Biochemist: What surface does the binder cover on its target, bacterial large ribosomal subunit protein uL23?

The target sequence: MKDPRQVLRTLLISEKSLASRAKNNDYVFEVDRNANKIDIKNAIEKLYNVKVEKVMTMNNPGKQRRMGRYRPGYTPEWKKAIVKLAKDQKIQEFENL

The starting design, an 84-residue minibinder: HDEEEERLLRRIYRRLARDVLRRLGIKAGEPRVYKKGDTYYIEFDGRYMRVKDRGDYTVLYYYSKRPIPIIVDLKDNIIRVRLQ

Folding the sequences together gives this model.
């Protein structure tokens, strides 16, 4: 099993992700590019003691920042995970930061 | 720079802190911004964040049990909370 701290990189918080959390009980993360759905499920369950119902992953394209025209793509491609928790479970660490 | 720049930065960081605290679900009183040396800090309810400006984004180091970097990219309307 991969080290859970090497799998999960950041929690993504936007108006869209907060609405989805309220509606669908899911959380949005940036994860290790090489992590699969099983790695992600295990990491979240181990770190936060919750039960994961479903993991969806997708690759987001990199973004070029406004810092210049001669740079290669500045923001590298990254893997996004949407993680739905079992009913009535929440990650308390993210509710009271 | 001078007092006007500091006053502007304090206003900017106070507004940023309010937005970040709201989005993170942290209920807190009005944040206060203060400068210590060359570094700005945001204090709220006995807790604080250290501000680090990276040009096109801002990092807030939230000091709870350990420093938690919060990357604020207002251009994309996204806050990233590092989990390590």
């Amino acid at each position: 099993m991969k080290d859970p701290r090497q799998v999960l990189r950041t929690l993504l918080i936007s108006e869209k992700s907060l609405a989805s959390r309220a509606k669908n009980n899911d959380y949005v993360f940036e994860v290790d590019r090489n992590a699969n759905k099983i790695d992600i499920k295990n990491a979240i369950e181990k770190l936060y003691n919750v039960k994961v119902e479903k993991v969806m992953t997708m690759n987001n394209p990199g973004k070029q920042r406004r810092m210049g025209r001669y740079r290669p793509g500045y923001t590298p491609e990254w893997k996004k995970a949407i993680v739905k928790l079992a009913k009535d479970q929440k990650i308390q660490e993210f509710e009271n930061l | 720079h001078d007092e006007e720049e500091e006053r502007l930065l304090r206003r900017i960081y106070r507004r940023l802190a309010r937005d970040v605290l709201r989005r993170l679900g942290i209920k807190a009183g009005e944040p206060r911004v203060y400068k210590k040396g060359d570094t700005y800090y945001i204090e709220f309810d006995g807790r604080y964040m250290r501000v680090k400006d990276r040009g096109d984004y801002t990092v807030l180091y939230y000091y709870s049990k350990r420093p938690i970097p919060i990357i604020v990219d207002l251009k994309d309307n996204i806050i990233r909370v590092r989990l390590q």

Structural biologist: Its last strand pairs with the target strand running from R9 to I13, while its first helix and a neighboring loop lie against the target's C-terminal L97. Structures and effects alike are computed, with no experimental confirmation.

Biochemist: Each round alters the baseline, the best binder so far. The first makes L to F at position 24, G to R at 25 and N to Y at 77. L24 packs against target I13 and L97; the other two only graze the target. Is this variant a poorer binder?

Structural biologist: Yes, a far poorer one in the prediction, with no reliable pose. Three larger side chains may crowd the interface, but none can be singled out.

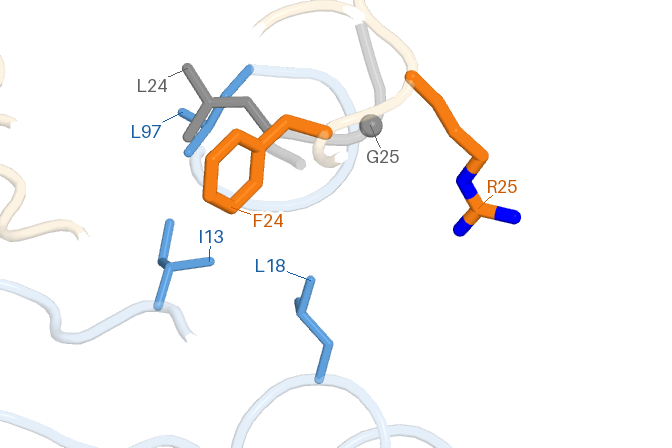
L to F at position 24 and G to R at 25 near target I13, L18 and L97, with old side chains gray, new ones orange and target residues blue. Here and below, any dashes link polar atoms that lie close in one sampled model; a bond that most other predictions lack is treated as absent in the text.

Biochemist: Next is I to L at position 79, whose backbone hydrogen-bonds to target I13. With that sole difference, would binding remain the same?

Structural biologist: No, predicted binding increases, and this becomes the baseline. L79 keeps the bond and adds side-chain packing on I13, while binder L83 gains contact with target L11. Branching farther from the backbone probably helps leucine reach its hydrophobic partner.

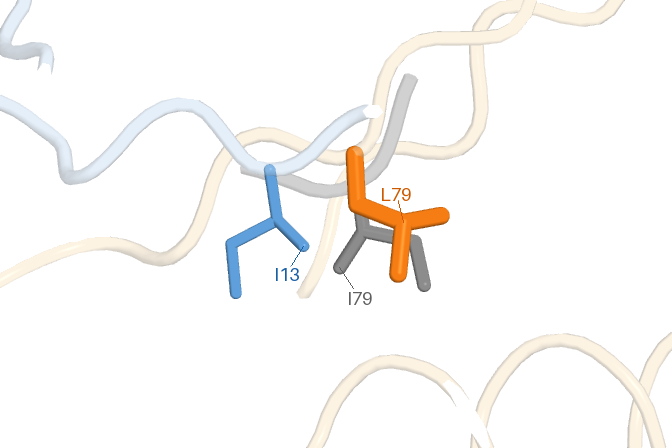
I to L at position 79, beside target I13.

Biochemist: Now R to N at position 22, R to S at 23 and R to H at 82. Helical R22 and R23 form salt bridges with target E15, R23 also touches L18, and R82 rests on T10. Affinity-enhancing or affinity-reducing?

Structural biologist: Expected to be strongly reducing, and the placement becomes uncertain. Removing both positive partners of E15 is a plausible cause, though position 82 may contribute.

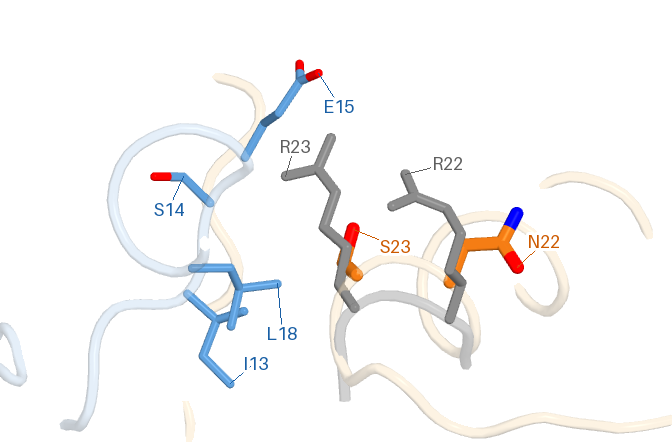
R to N at position 22 and R to S at 23, near target E15 and L18.

Biochemist: Take T to I at position 58, I to V at 68 and P to E at 69, strand residues without steady target contacts. Is that a poorer binder?

Structural biologist: No, it is predicted to be far better, and all three enter the baseline. The pose shifts: V68 meets target L97, V81 packs on I13, and L83 leaves R9 and T10. I58 and E69 make no lasting contact. Replacing proline may regularize the strand, but the credit belongs to the set.

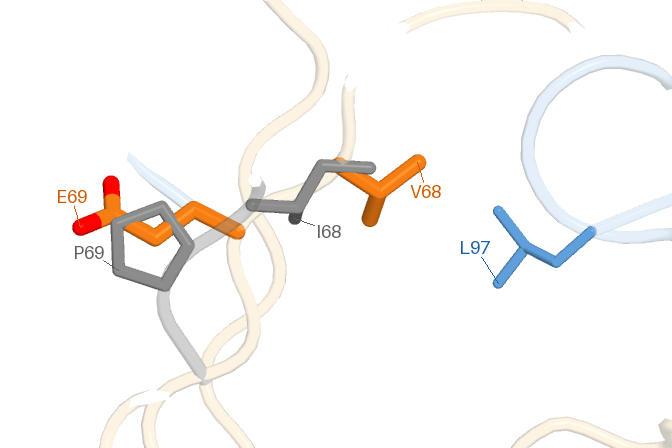
I to V at position 68 and P to E at 69, with target L97.

Biochemist: Loop residue K75 only brushes target R66. With K to I at position 75, would binding stay the same?

Structural biologist: Yes, about the same in the prediction, so the baseline stands. Isoleucine brushes target R65 instead, suggesting a peripheral position.

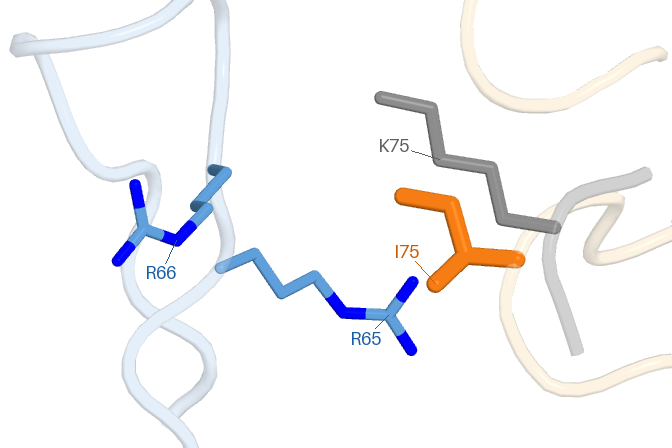
K to I at position 75, near target R65 and R66.

Biochemist: What about R to N at position 22, D to L at 73 and R to L at 80? R22 pairs with target E15, D73 has no steady partner, and R80 lies on T10 and L12. Enhancing or reducing?

Structural biologist: Expected to be reducing. L80 keeps both contacts and L73 grazes target R71, but N22 loses the salt bridge. That loss may matter, although it isn't isolated.

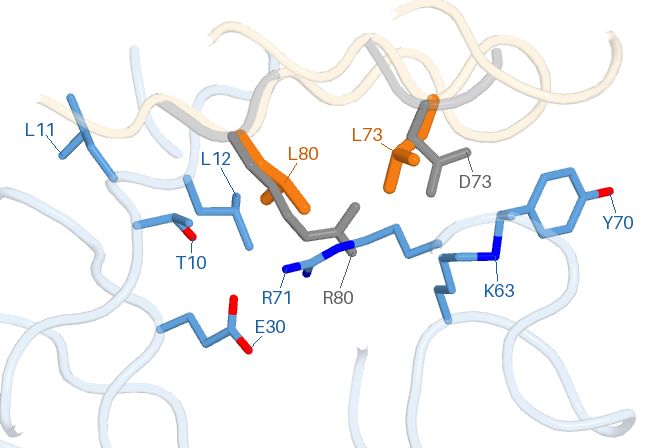
R to L at position 80 and D to L at 73, with target T10, L12 and R71.

Biochemist: L79 both bonds to and packs on target I13. Does L to A at position 79 make a poorer binder?

Structural biologist: Yes, poorer as modelled. The backbone bond survives, but the packing goes, as does binder R23's contact with target L18. A new salt bridge from binder D73 to target R65 doesn't compensate. Alanine seems too short to cover I13.

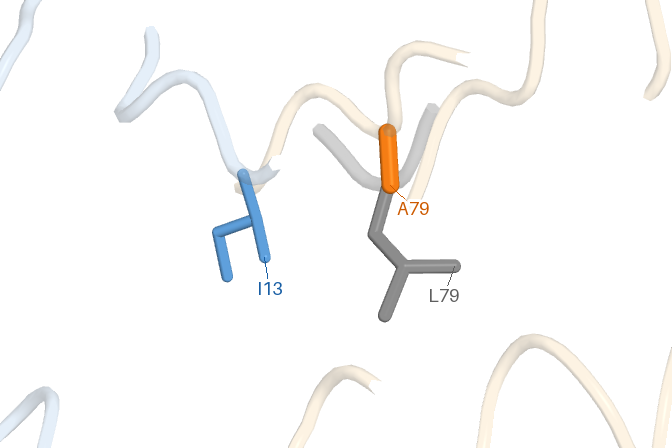
L to A at position 79, beside target I13.

Biochemist: Loop residue S64 hardly reaches target L97. If S to A at position 64 were the only difference, would binding hold?

Structural biologist: Yes, predicted binding is essentially level, and serine stays. A64 has no steady contact, so the hydroxyl looks dispensable. A salt bridge appears between binder D56 and target R65, without evident benefit.

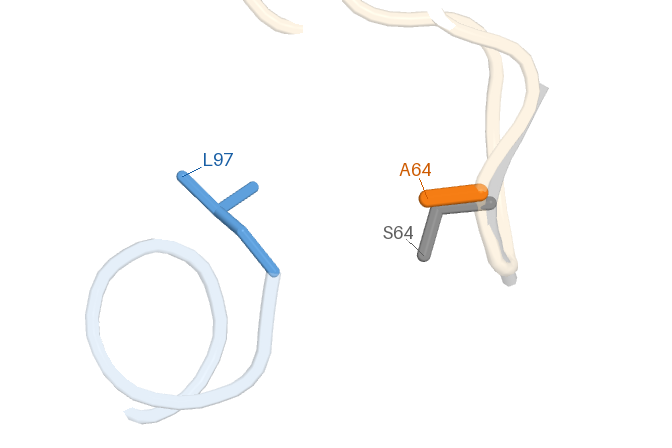
S to A at position 64, near target L97.

Biochemist: Then Y to F at position 62, K to N at 65 and R to W at 80. Y62 packs on target L97, K65 hydrogen-bonds to N96's backbone, and R80 covers T10 and L12. Enhancing or reducing?

Structural biologist: Expected to be neither, so nothing carries forward. F62 nearly loses L97 and N65 loses the bond, while W80 extends to target E30 and W78, and binder R47 and S64 engage L97. Gains and losses may cancel.

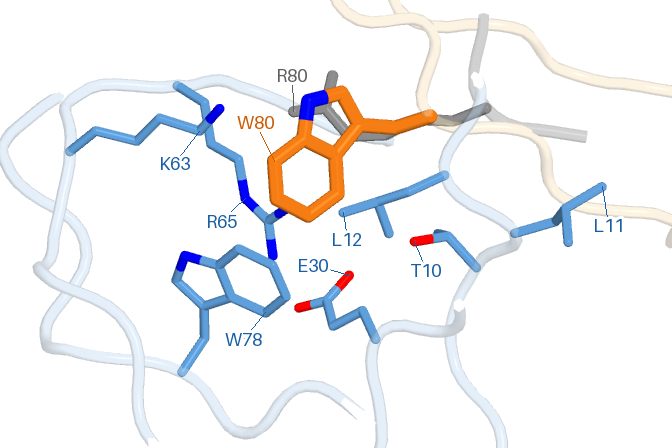
R to W at position 80, with target T10, L12, E30 and W78.

Biochemist: At the end of the last strand, L83 sits against target E93 and F94. Is the variant with L to A at position 83 a poorer binder?

Structural biologist: Yes, far poorer by prediction, although binder R23 gains a salt bridge with target E15. Alanine merely skims target R5 and F94. Leucine's nonpolar bulk probably anchors this end of the strand.

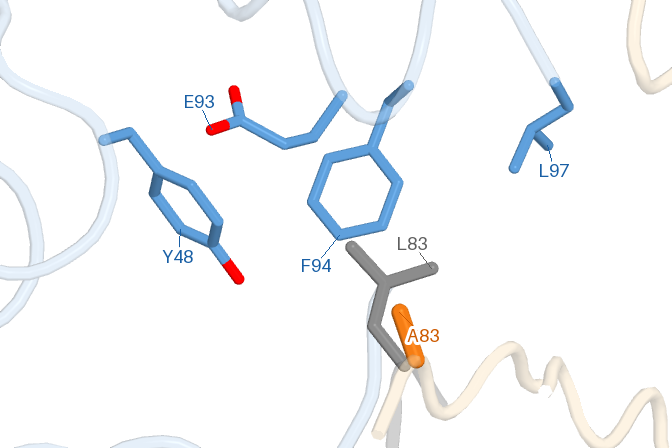
L to A at position 83, near target E93 and F94.

Biochemist: Consider R to M at position 47, K to E at 65 and V to T at 81. R47 grazes target L97, K65 bonds to N96, and V81 pairs with L11's backbone and packs on I13. Would binding remain the same?

Structural biologist: No, computed binding falls sharply, with no dependable pose. Threonine brings a hydroxyl to a hydrophobic patch, and the other substitutions remove positive charge near the target's acidic tail. Either could hurt.

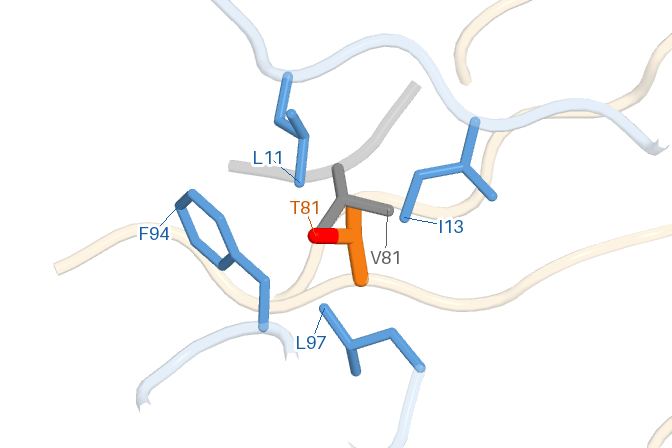
V to T at position 81, among target L11, I13, F94 and L97.

Biochemist: Strand residue D73 has no regular target contact. Is D to H at position 73 enhancing or reducing?

Structural biologist: Expected to be reducing. Histidine finds no partner either, and binder R23 loses target L18. The contacts at 73 don't explain this result.

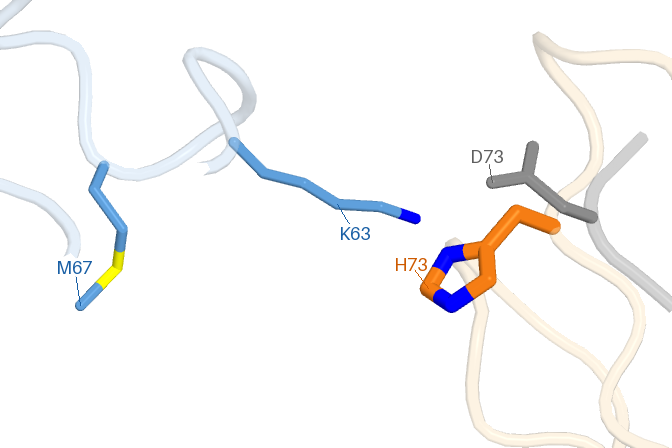
D to H at position 73, with target K63 and M67.

Biochemist: Now R to W at position 22, I to L at 26 and L to M at 83. The old residues contact target E15, L97, and E93 with F94, respectively. A poorer binder?

Structural biologist: Yes, predicted to be much poorer. W22 trades the salt bridge for packing on target L18, L26 keeps L97, and M83 adds L97 to the existing contacts. The lost charge pair is a suspect, but so is altered hydrophobic fit.

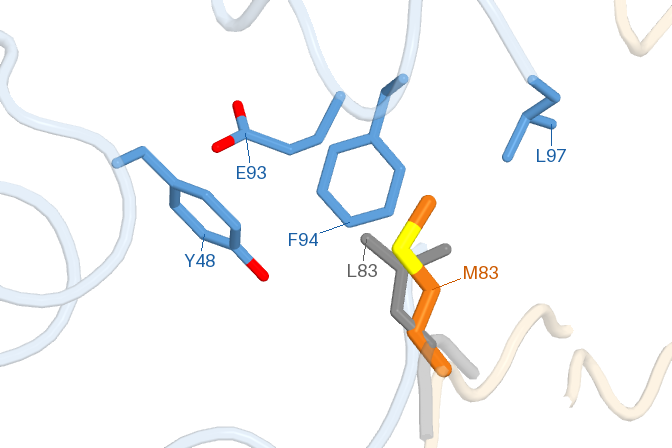
L to M at position 83, near target E93, F94 and L97.

Biochemist: With just R to Y at position 80, where arginine lies across target T10 and L12, would binding be unchanged?

Structural biologist: Yes, roughly unchanged as computed, and arginine stays. Tyrosine covers the same residues, so packing surface apparently matters more here than charge.

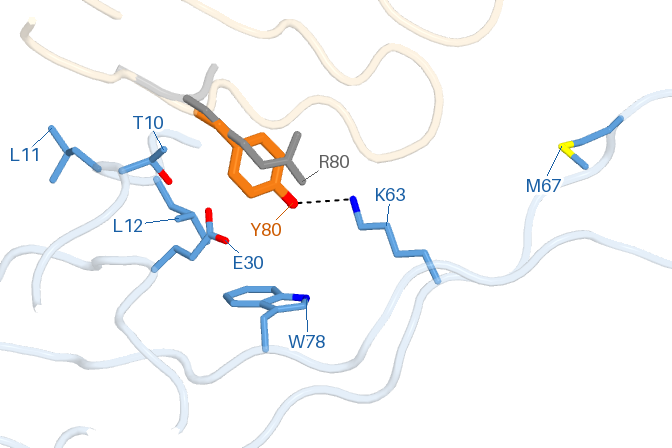
R to Y at position 80, over target T10 and L12.

Biochemist: Next come V to I at position 68, D to K at 76 and L to A at 79. V68 touches target L97, D76 has no steady partner, and L79 holds I13. Enhancing or reducing?

Structural biologist: Expected to be strongly reducing, with no convincing pose. Alanine at 79 alone costs less, so the other substitutions probably add to the damage.

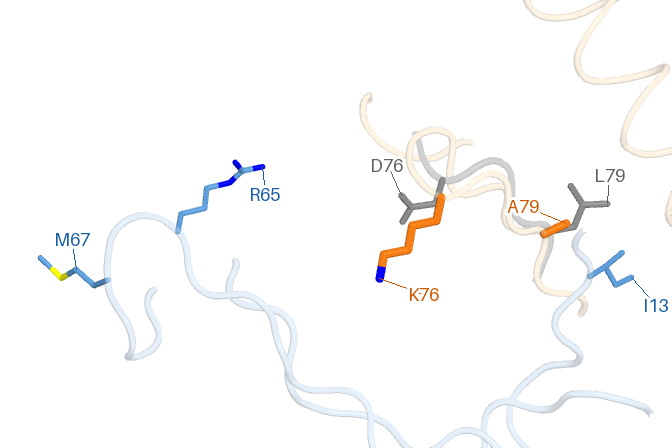
L to A at position 79 and D to K at 76, with target I13, R65 and M67.

Biochemist: And R to V at position 23, Y to I at 62 and V to D at 68? R23 packs on target L18, the others on L97. Is this a poorer binder?

Structural biologist: Yes, far poorer in the prediction, which cannot place it confidently. Aspartate beside a leucine and the terminal carboxylate seems unfavorable, though the other two changes also disturb packing positions.

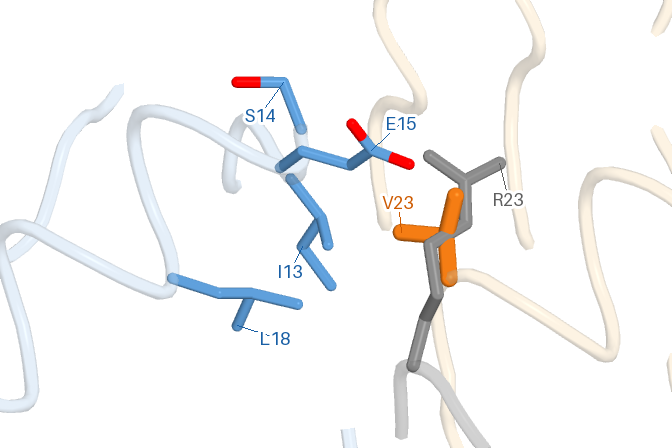
R to V at position 23, near target E15 and L18.

Biochemist: Suppose R to K at position 47, R to F at 66 and V to E at 81. The arginines lightly touch target L97 and E93, respectively, while V81 engages L11 and I13. Would binding stay the same?

Structural biologist: No, predicted binding drops steeply and no trustworthy pose emerges. Burying glutamate against hydrophobic residues is a likely cost, though not separable from the rest.

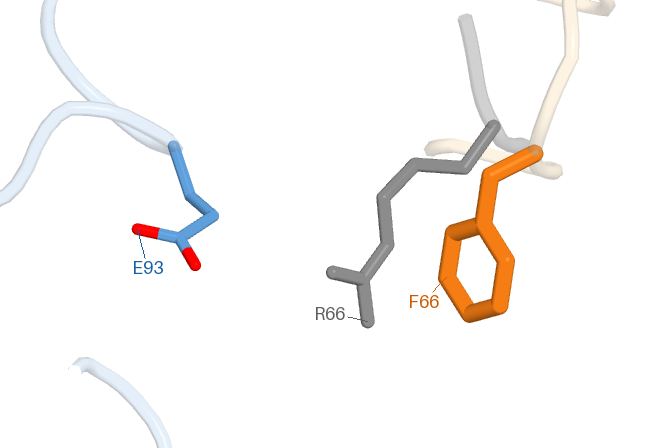
R to F at position 66 near target E93, with the variant laid onto the baseline's pose.

Biochemist: Loop residue I26 leans on target L97. Is I to V at position 26 enhancing or reducing?

Structural biologist: Expected to be neither, so isoleucine remains. Valine still reaches L97, suggesting that the extra carbon contributes little.

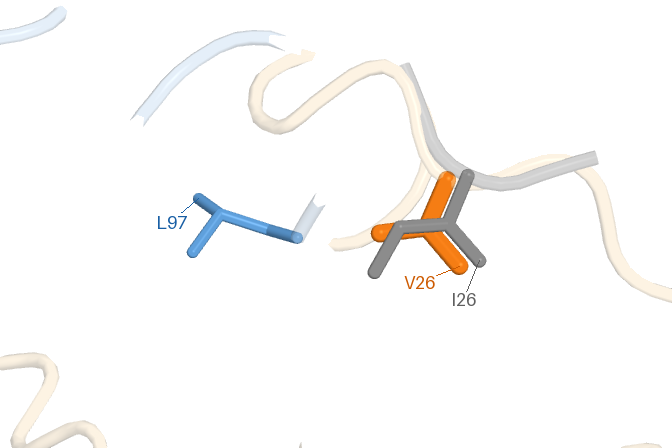
I to V at position 26, beside target L97.

Biochemist: V81 bonds to target L11's backbone and packs on I13. Does V to A at position 81 give a poorer binder?

Structural biologist: Yes, a far poorer one as modelled. The backbone bond persists, but I13 packing disappears, along with binder R23's contact with target L18. Strand pairing apparently needs side-chain support.

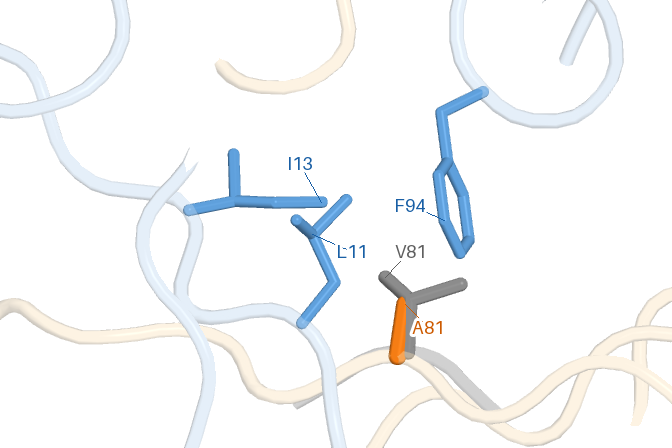
V to A at position 81, near target L11, I13 and F94.

Biochemist: Which design is best overall?

Structural biologist: The one combining I to L at position 79, T to I at 58, I to V at 68 and P to E at 69. Its interface is confidently modelled, and its predicted binding is far better than the start's.

Its sequence: HDEEEERLLRRIYRRLARDVLRRLGIKAGEPRVYKKGDTYYIEFDGRYMRVKDRGDYIVLYYYSKRPVEIIVDLKDNILRVRLQ

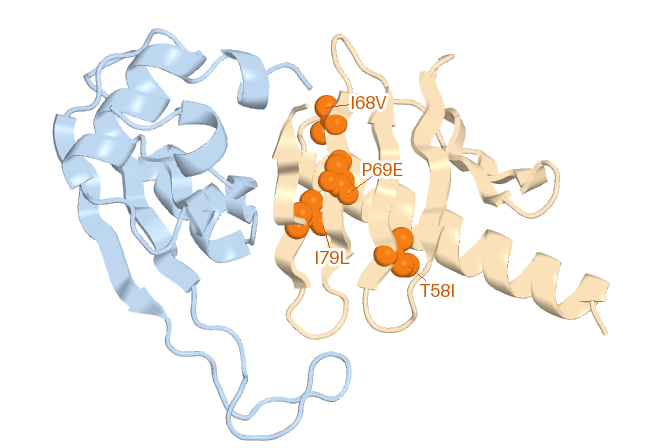
The final complex, with the target pale blue, the binder pale orange and side chains that differ from the start as orange spheres.

Biochemist: So what does this target want from a binder?

Structural biologist: The predictions favor a strand paired with target L11 and I13 and backed by hydrophobic side chains: leucine at 79 and valine at 81 against I13, and leucine at 83 against E93 and F94. Position 80, over T10 and L12, accepts arginine or tyrosine. Binder L24, Y62, V68 and isoleucine or valine at 26 surround target L97. Keeping R22 for target E15 and R23 for L18 also looks favorable, though that evidence comes from combined substitutions.

They disfavor alanine at 79, 81 or 83, histidine at 73 and, less certainly, polar or acidic residues at 81 and acidic ones at 68. Extra contacts at the rim bring no clear predicted gain, so the hydrophobic packing along the paired strand comes first.